The target is D,D-heptose 1,7-bisphosphate phosphatase from Candidatus Schekmanbacteria.

Target sequence: MEAVFIDRDGVINENLNGDYVKEWKEFKFLPGVLHSLKLLKTNKVKVVVVSNQSGVAKGLMTEKQLSNVSRYFVKKVKDCGGNIEAIYYCVHNVGENCDCRKPKPGLLLKASKELGIDLNKTYIVGDYISDIEAGVTAGSKTILVRTGRGKETISKRDEWTVEPDYIVSDLSEAVEIIIKSKLKS

Starting nanobody, numbered sequentially along the chain: QVQLQESGGGLVQAGGSLRLSCAASGGTIDTYTMGWFRQAPGKEREFVAASNWVLDTTYYADSVRGRFTISRDNAKNTVYLEMNSLKPEDTAVYYCAAARSLATRSTNPSSYDFWGQGTQVTVSS

Modelled complex:
């Protein structure tokens, strides 16, 4: 496994319950995330962040605010020994019919083309069913976490059109699976 | 939509130096991967250098590493390419480009969404 796609909100950082992270003070890493990202770097797994950020299209935050938050969390990750290889945001609203908003696989496909990543050798880690749908369509293995909206997602399991390959507690457990998979190859 | 305007091209002797500028308007360079590409007559557009403020990374084509430096002035919303030890094979139209994706290595022209009109650099032997 050469790379992992990781959703931001609810996997890396705390959700704001119907609001958007607009500045660095609102960005709170979930427990164990910084250490987990360090482990991925140590095991030579590239980290690619993929996130829907419709707050930009809704006028609730600017692209500059999104950049500032992104630089803040990238710096914290690097300071703790991890690395972020790339960040792919979809900033469109639900109704804009774009190709990038999950559950469409557009961000994963773009990352594969730009970074030379074989999607069949990757995982996607998310807290919502749209992350899992995007991964299945793109050919990535899929991991659903219980952090963020994960418990709510699981409570609606009878509405799922796809099944995740794994359901885990958090990013730390997801990373354990990913690293064990790489060690077997 | 971000618009890009290159300047600073010209004729220079081999071994000389030039500094190209890329002024951006209608968008902030901080939000993009900013890149320089070049195209010589009869050749495909090739990657030269890229800078990403969010990831705090720079990346250079092997042919220019150690001779060219990409830099930025976010207050002026401008990206620069300092070209030193210029060679005749550096002769090309140089293009500034911006990509919405934030990747450490955005070397494929198809990854870039916005392009300037180009500025000619000619290095005489």
């Amino acid at each position: 496994m050469e790379a992992v796609f990781i959703d931001r909100d609810g996997v890396i950082n705390e959700n704001l319950n119907g609001d958007y992270v607009k500045e660095w003070k609102e960005f709170k890493f979930l427990p164990g995330v910084l250490h987990s990202l360090k482990l991925l770097k140590t095991n030579k797994v590239k980290v690619v962040v993929v996130s829907n950020q419709s707050g930009v299209a809704k006028g609730l935050m600017t692209e500059k605010q999104l950049s500032n938050v992104s630089r803040y969390f990238v710096k914290k990750v690097k300071d703790c020994g991890g690395n972020i290889e790339a960040i792919y945001y979809c900033v469109h609203n639900v109704g804009e019919n774009c190709d990038c908003r999950k559950p469409k696989p557009g961000l994963l496909l773009k990352a594969s083309k730009e970074l030379g990543i074989d999607l069949n050798k990757t995982y996607i880690v998310g807290d919502y069913i749209s992350d899992i749908e995007a991964g299945v369509t793109a050919g990535s293995k899929t991991i659903l976490v219980r952090t963020g909206r994960g418990k709510e997602t699981i409570s609606k399991r009878d509405e799922w059109t796809v099944e995740p390959d794994y359901i885990v507690s958090d990013l730390s457990e997801a990373v354990e699976i990913i690293i064990k998979s790489k060690l077997k190859s | 939509q971000v618009q890009l305007q290159e300047s600073g091209g010209g004729l220079v002797q081999a071994g000389g130096s030039l500094r190209l500028s890329c002024a951006a308007s209608g968008g902030t360079i901080d939000t993009y991967t900013m890149g320089w590409f070049r195209q010589a007559p009869g050749k495909e557009r090739e990657f030269v250098a890229a800078s990403n403020w969010v990831l705090d990374t720079t990346y250079y084509a092997d042919s220019v590493r150690g001779r060219f430096t990409i830099s930025r002035d976010n207050a002026k919303n401008t990206v620069y390419l300092e070209m030193n030890s210029l060679k005749p094979e550096d002769t090309a139209v140089y293009y500034c480009a911006a990509a919405r994706s934030l990747a450490t290595r955005s070397t494929n022209p198809s990854s870039y969404d916005f392009w300037g009109q180009g500025t000619q650099v000619t290095v005489s032997s």

Nothing here was measured in a lab: the structures and the effect of each edit are all computed predictions.

With Ala103Trp in CDR3, the binder is predicted to bind about as well as before. Alanine only grazes the target, whereas tryptophan rests against target Ser67, Ile87 and Tyr89 and makes a backbone hydrogen bond with Ile87. Binder Asp30, Trp53 and Ser101 each lose some packing, which may cancel the gain. The starting sequence remains the working design.

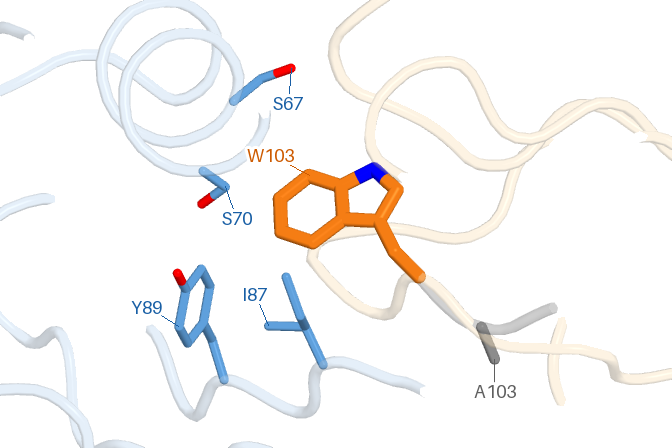
Ala103Trp near target Ser67, Ile87 and Tyr89, with the old binder laid onto the new pose, the old side chain gray, the new one orange and target residues blue. Throughout, dashed lines are the polar contacts of just the one model drawn; the discussion ignores those that don't recur across predictions.

Ser111Ala, also in CDR3, moves predicted binding upward. Both side chains lie against target Glu114, so the serine hydroxyl appears dispensable. A few contacts elsewhere disappear, and the contacts do not explain the gain. Ala111 enters the working design.

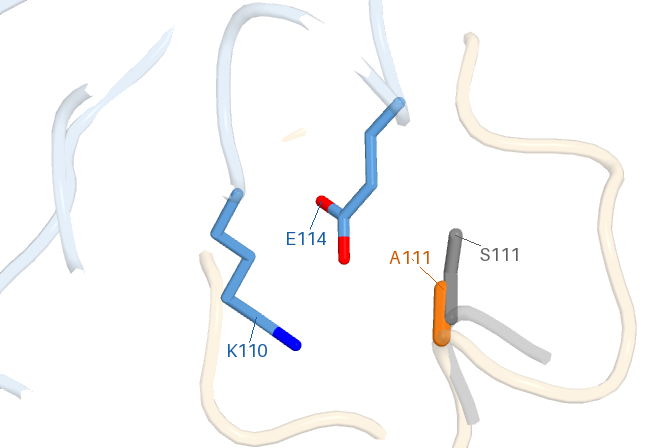
Ser111Ala with target Lys110 and Glu114.

Against the working design, Thr31Ile/Ala103Leu keeps predicted affinity near baseline. In CDR1, Ile31 retains threonine's contact with target Glu63 and also reaches Leu66, Ser67 and Tyr89. Leu103 settles against target Tyr88, Glu114 and Leu115, which alanine only brushed. The added packing brings no net benefit, and neither edit is kept.

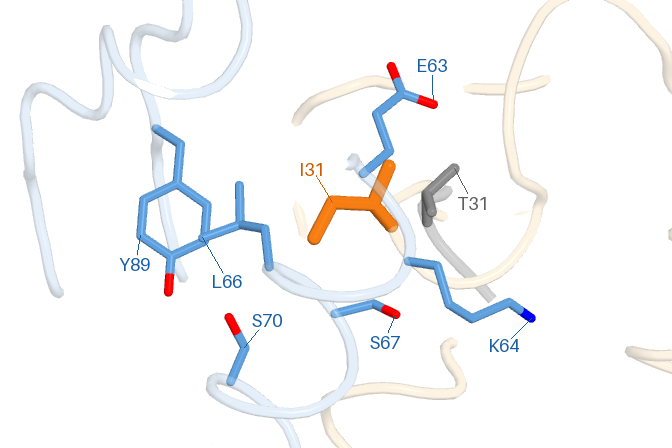
Thr31Ile among target Glu63, Leu66, Ser67 and Tyr89.

The Val54Thr/Ser101Lys mutant is expected to bind far worse. In CDR2, Thr54 still meets target Ser70 but trades valine's packing on Ser67 for a hydrogen bond. In CDR3, Lys101 gives up serine's hydrogen bond to target Glu114 and its contact with Tyr88, lying instead against the like-charged Lys110. That looks costly, although either edit could be responsible, and both are dropped.

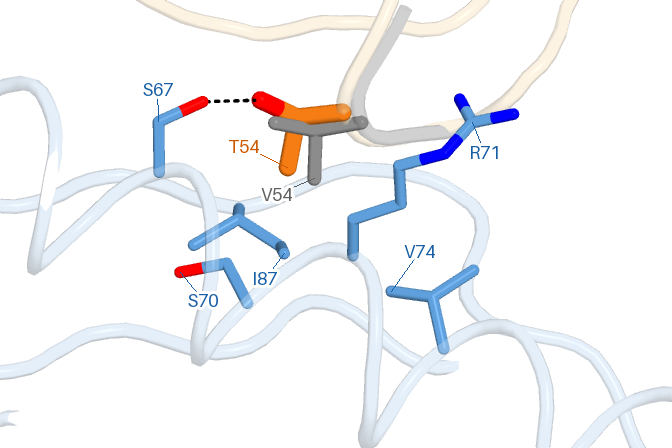
Val54Thr with target Ser67, Ser70 and Arg71.

For Leu55Asp/Ser106His, predicted binding falls steeply. In the working design, CDR2's Leu55 touches target Ile87 and hydrogen-bonds to Lys78 through its backbone, while CDR3's Ser106 only skims Glu114. The mutant cannot be placed reliably on the target, so its contacts are unknown. A charge beside a hydrophobic patch is one possible cause. The pair is discarded.

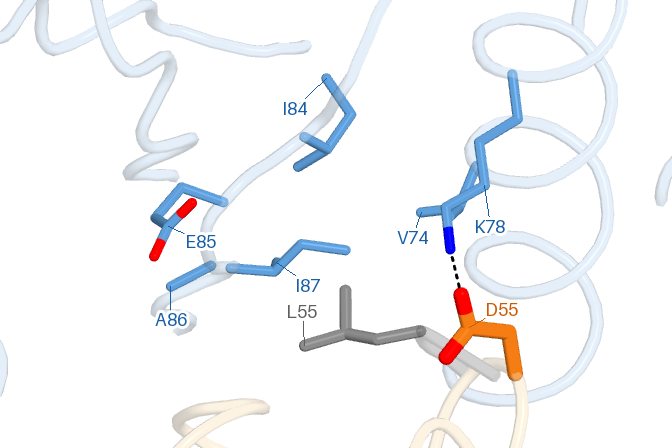
Leu55Asp with target Val74, Lys78, Ile84 and Ile87.

Relative to the working design, Thr57Arg in CDR2 greatly lowers predicted affinity. Threonine sits just within reach of target Lys78. Arginine adds hydrogen bonds to target Asn83 and the backbone of Ile84 and Glu85, but binder Leu55 loses its bond to Lys78. The long, positive side chain may unsettle the loop beside that lysine, and Thr57 stays.

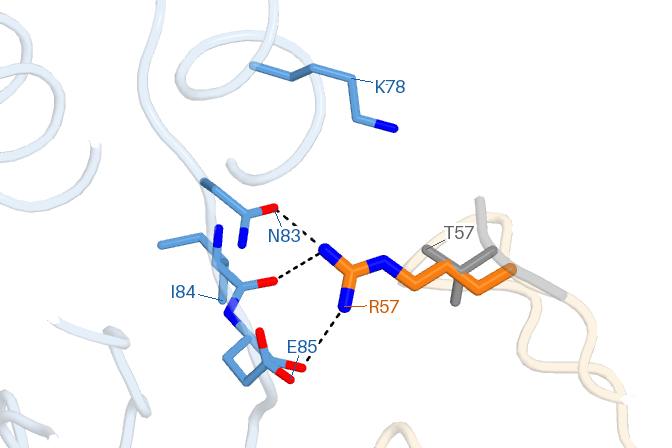
Thr57Arg with target Lys78, Asn83, Ile84 and Glu85.

With Ala103Leu alone, the binder is predicted to bind worse. Leucine turns alanine's glancing contacts with target Tyr88 and Glu114 into packing, and binder Thr104 regains hydrogen bonds to the Glu85 backbone, so the contacts do not account for the decline. Since the earlier pairing with Thr31Ile was neutral, Ile31 may have compensated there. The edit is not kept.

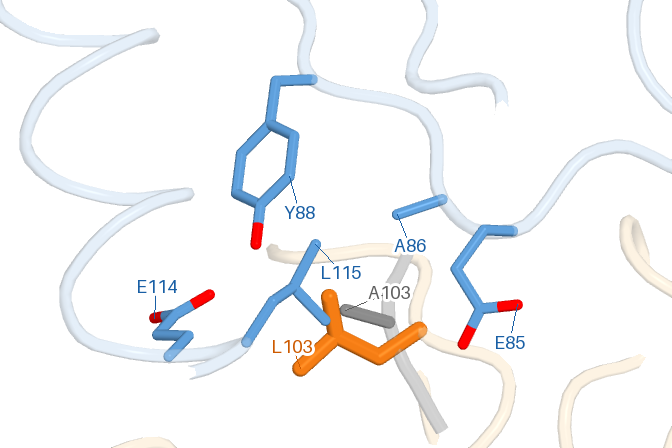
Ala103Leu with target Ala86, Tyr88, Glu114 and Leu115.

Thr31Gln/Trp53Gln sends predicted binding sharply downward. CDR2's Trp53 lies across target Ser67, Asn68 and Arg71, with a backbone hydrogen bond to Arg71, whereas Gln53 hardly reaches that arginine. Gln31 likewise loosens the contact with target Glu63. Flexible polar side chains probably cover this helix poorly, especially in place of a broad aromatic ring. Both edits are dropped.

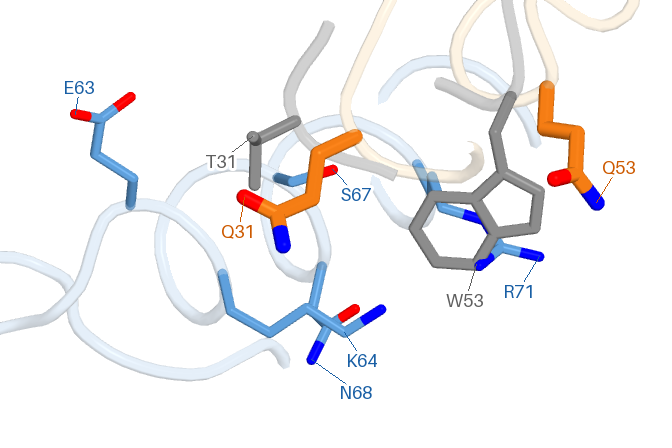
Thr31Gln/Trp53Gln with target Glu63, Lys64, Ser67, Asn68 and Arg71.

Compared with the working design, Leu55Asn/Ser106Asp lowers predicted affinity drastically. Again no dependable binding pose emerges. Asparagine is neutral, so if position 55 is responsible, lost hydrophobicity would explain both this mutant and the aspartate one better than charge would. Asp106 could also repel target Glu114. Neither edit is retained.

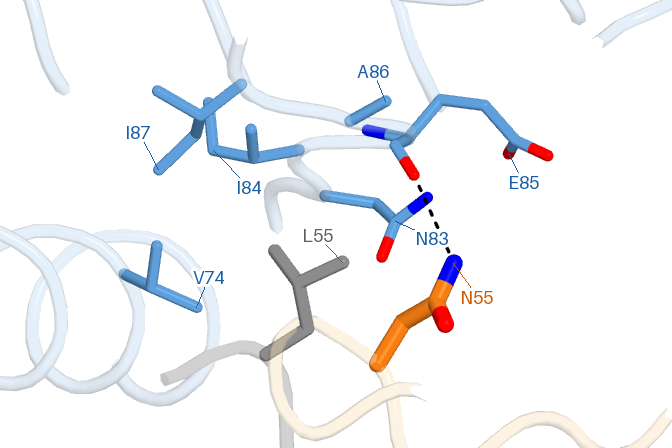
Leu55Asn with target Val74, Ile84 and Ile87.

The Tyr32Met/Leu55Phe mutant is expected to bind worse. In CDR1, Met32 loses tyrosine's faint contact with target Glu63. Phe55 spreads over target Val74, Ile84, Ala86 and Ile87 but lacks leucine's backbone bond to Lys78. The ring may suit the patch chemically while displacing the backbone, though its effect is not isolated. The working design is unchanged.

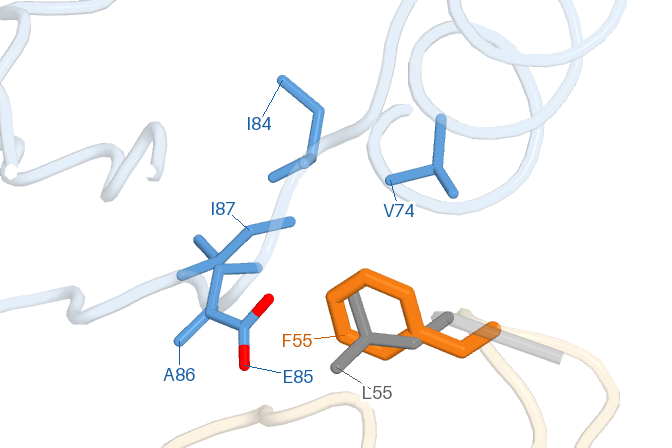
Leu55Phe with target Val74, Ile84, Ala86 and Ile87.

For Ala103Thr/Ser106Asn, predicted binding rises. Thr103 fits against target Ala86 and Leu115, and Asn106 against Glu114, where both old residues made only marginal contact. Binder Leu55 also regains target Ile84. Modest increases in size seem to close gaps between CDR3 and the target, though the credit cannot be divided. Both edits join the working design.

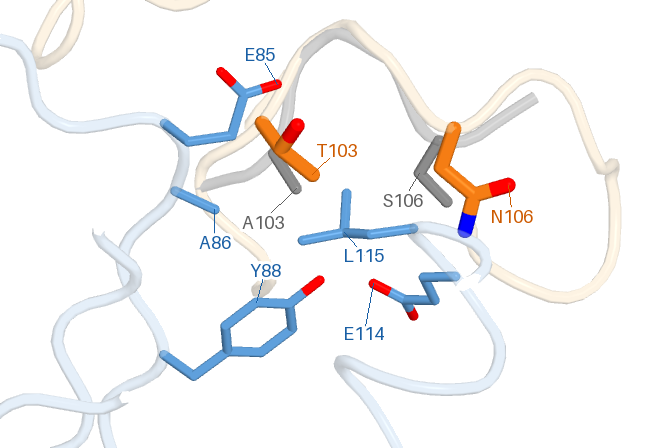
Ala103Thr/Ser106Asn with target Ala86, Tyr88, Glu114 and Leu115.

From this new baseline, Leu55Met/Arg105Pro lowers predicted affinity by a wide margin. Met55 reproduces leucine's contacts with target Val74, Ile84, Ile87 and Lys78. In CDR3, Pro105 loses arginine's light contacts with target Glu85 and Leu115, and neighboring Asn106 comes off Glu114. This suggests that proline, which restricts the backbone and removes a charge, is the likelier cause. Both are discarded.

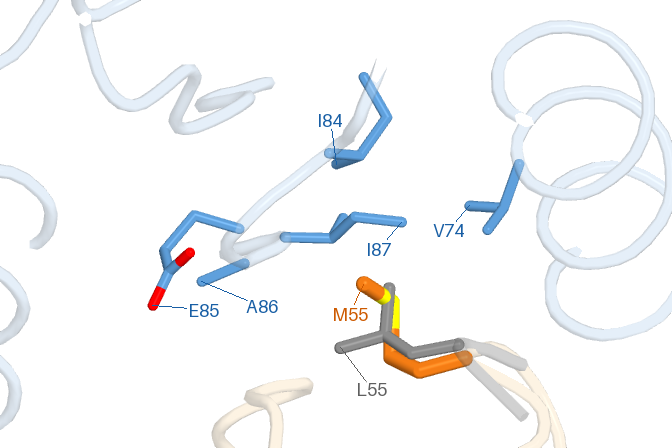
Leu55Met with target Val74, Ile84 and Ile87.

With Leu102Asp/Thr103Val in CDR3, the binder is predicted to bind much worse. Leu102 lies against target Ile87, at the edge of a strand, and the two share a backbone hydrogen bond. Asp102 loses both interactions, and Val103 leaves target Ala86 and Leu115. A carboxylate is probably hard to bury here, although the missing threonine hydroxyl may also matter. The pair is dropped.

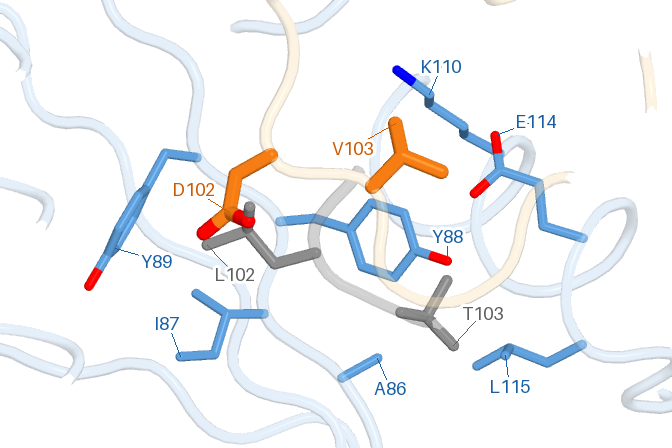
Leu102Asp/Thr103Val with target Ala86, Ile87, Tyr88, Tyr89 and Leu115.

Leu55Tyr/Asp56Gly takes predicted binding a long way down. Tyr55 keeps target Val74 and Ile84 and hydrogen-bonds to the backbone of Ile84 and Ala86, but loses Ile87 and, as phenylalanine did, the bond to Lys78. Gly56 removes a negative charge near target Arg71 and Lys78 and may loosen CDR2. Neither edit is carried forward.

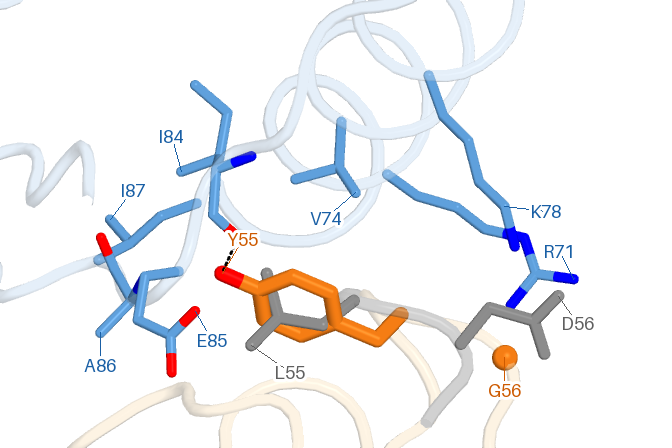
Leu55Tyr/Asp56Gly with target Arg71, Val74, Lys78, Ile84 and Ala86.

Against the working design, Arg100Trp in CDR3 lowers predicted affinity. Arginine forms a salt bridge with target Glu63, whereas tryptophan rests on Val91. The new hydrophobic contact apparently does not replace the charge pair, so Arg100 stays.

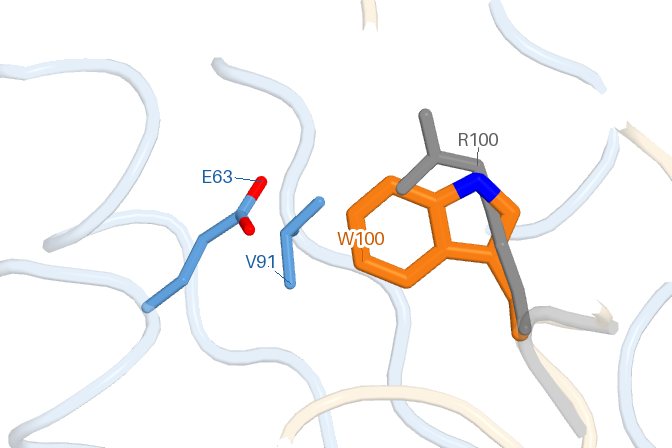
Arg100Trp with target Glu63 and Val91.

The Arg105Phe mutant is expected to bind far worse. Arginine only brushes target Glu85 and Leu115, and phenylalanine makes no lasting contact. These slight contacts hardly explain so large a drop, but attraction to Glu85, which proline also removed, may count for more than they suggest. Arg105 is retained.

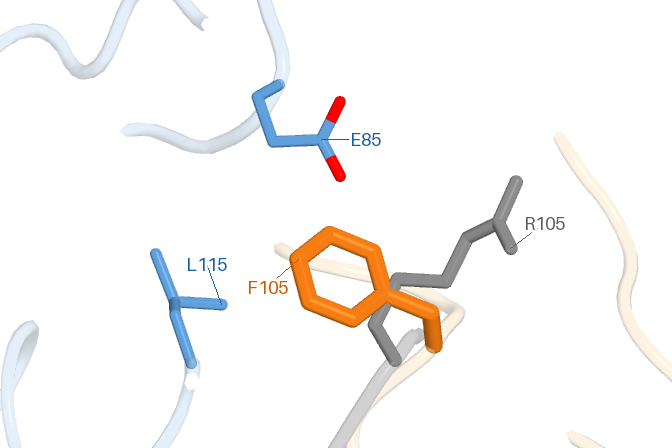
Arg105Phe with target Glu85 and Leu115.

For Thr28Asp/Leu102Ile, the predicted direction is upward. In CDR1, Asp28 closes against target Lys64, which threonine only grazed, bringing opposite charges together. Ile102 preserves the backbone bond and packing with target Ile87 and adds Tyr89. Either edit could supply the gain, which comes despite binder Leu55 losing target Ile84 and Ile87. Both enter the working design.

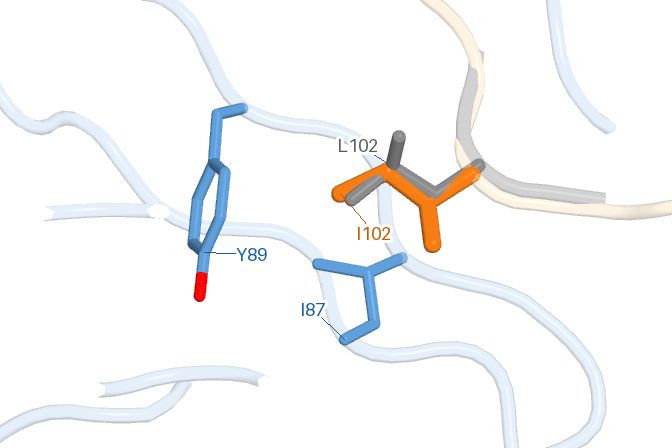
Leu102Ile with target Ile87 and Tyr89.

Relative to that design, Asp30Thr/Arg100Lys holds predicted affinity about level. In CDR1, Thr30 replaces the salt bridge to target Lys64 with a hydrogen bond and keeps the backbone bond to Ser67. Lys100 maintains the salt bridge to target Glu63, suggesting that the charge matters more than which residue carries it. Neither edit is adopted.

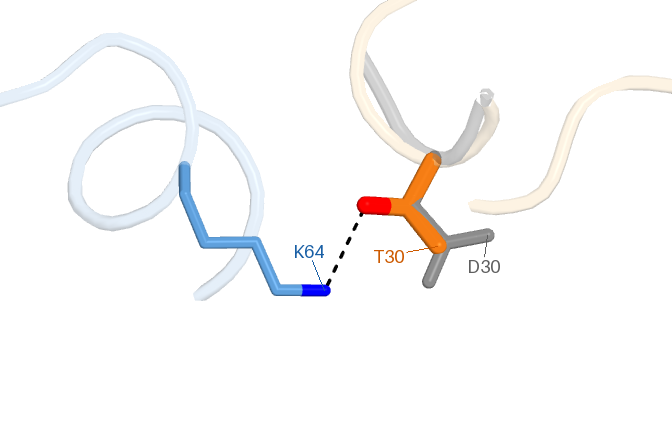
Asp30Thr with target Lys64.

The best design overall carries Thr28Asp/Leu102Ile/Ala103Thr/Ser106Asn/Ser111Ala. It is predicted to bind far better than the start, and its interface is modelled with confidence.

Final sequence: QVQLQESGGGLVQAGGSLRLSCAASGGDIDTYTMGWFRQAPGKEREFVAASNWVLDTTYYADSVRGRFTISRDNAKNTVYLEMNSLKPEDTAVYYCAAARSITTRNTNPSAYDFWGQGTQVTVSS

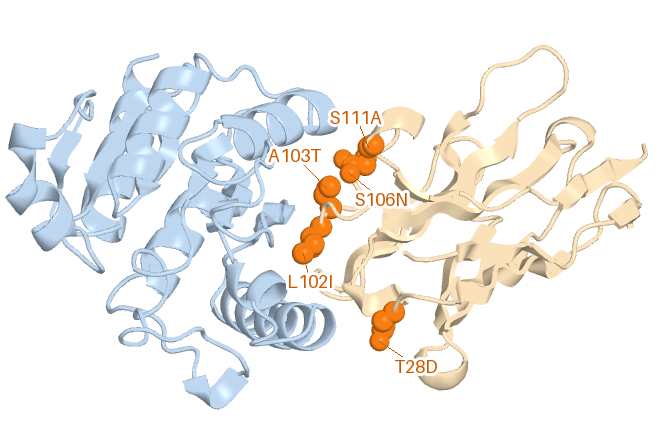
The final complex, with the target pale blue, the binder pale orange and the side chains that differ from the start as orange spheres.

Along the target helix from Glu63 to Lys78, the predictions favor a positive residue at binder position 100 for Glu63, and acidic or hydrogen-bonding residues at 28 and 30 for Lys64. Binder Trp53 and Val54 cover the middle of this helix. Leu55 meets target Val74 and bonds to Lys78 through its backbone. Every mutant replacing it fares worse, though each also carries another edit.

At the target strand from Ala86 to Tyr89, the predictions favor a branched hydrophobic residue at binder position 102 that keeps the backbone bond to Ile87, with threonine at 103. Compact Ser101, Asn106 and Ala111 surround target Glu114. Binder Arg105 appears important, and in the final model it forms a salt bridge with target Glu85 and lies against Leu115.

The predictions argue against arginine at binder position 57, leucine alone at 103 and aromatic replacements for Arg100 or Arg105. Less directly, they disfavor polar or aromatic residues at 55, glutamine at 53, lysine at 101 and aspartate at 102. Extra contacts alone are a poor guide here, and the gains all come from small side-chain changes.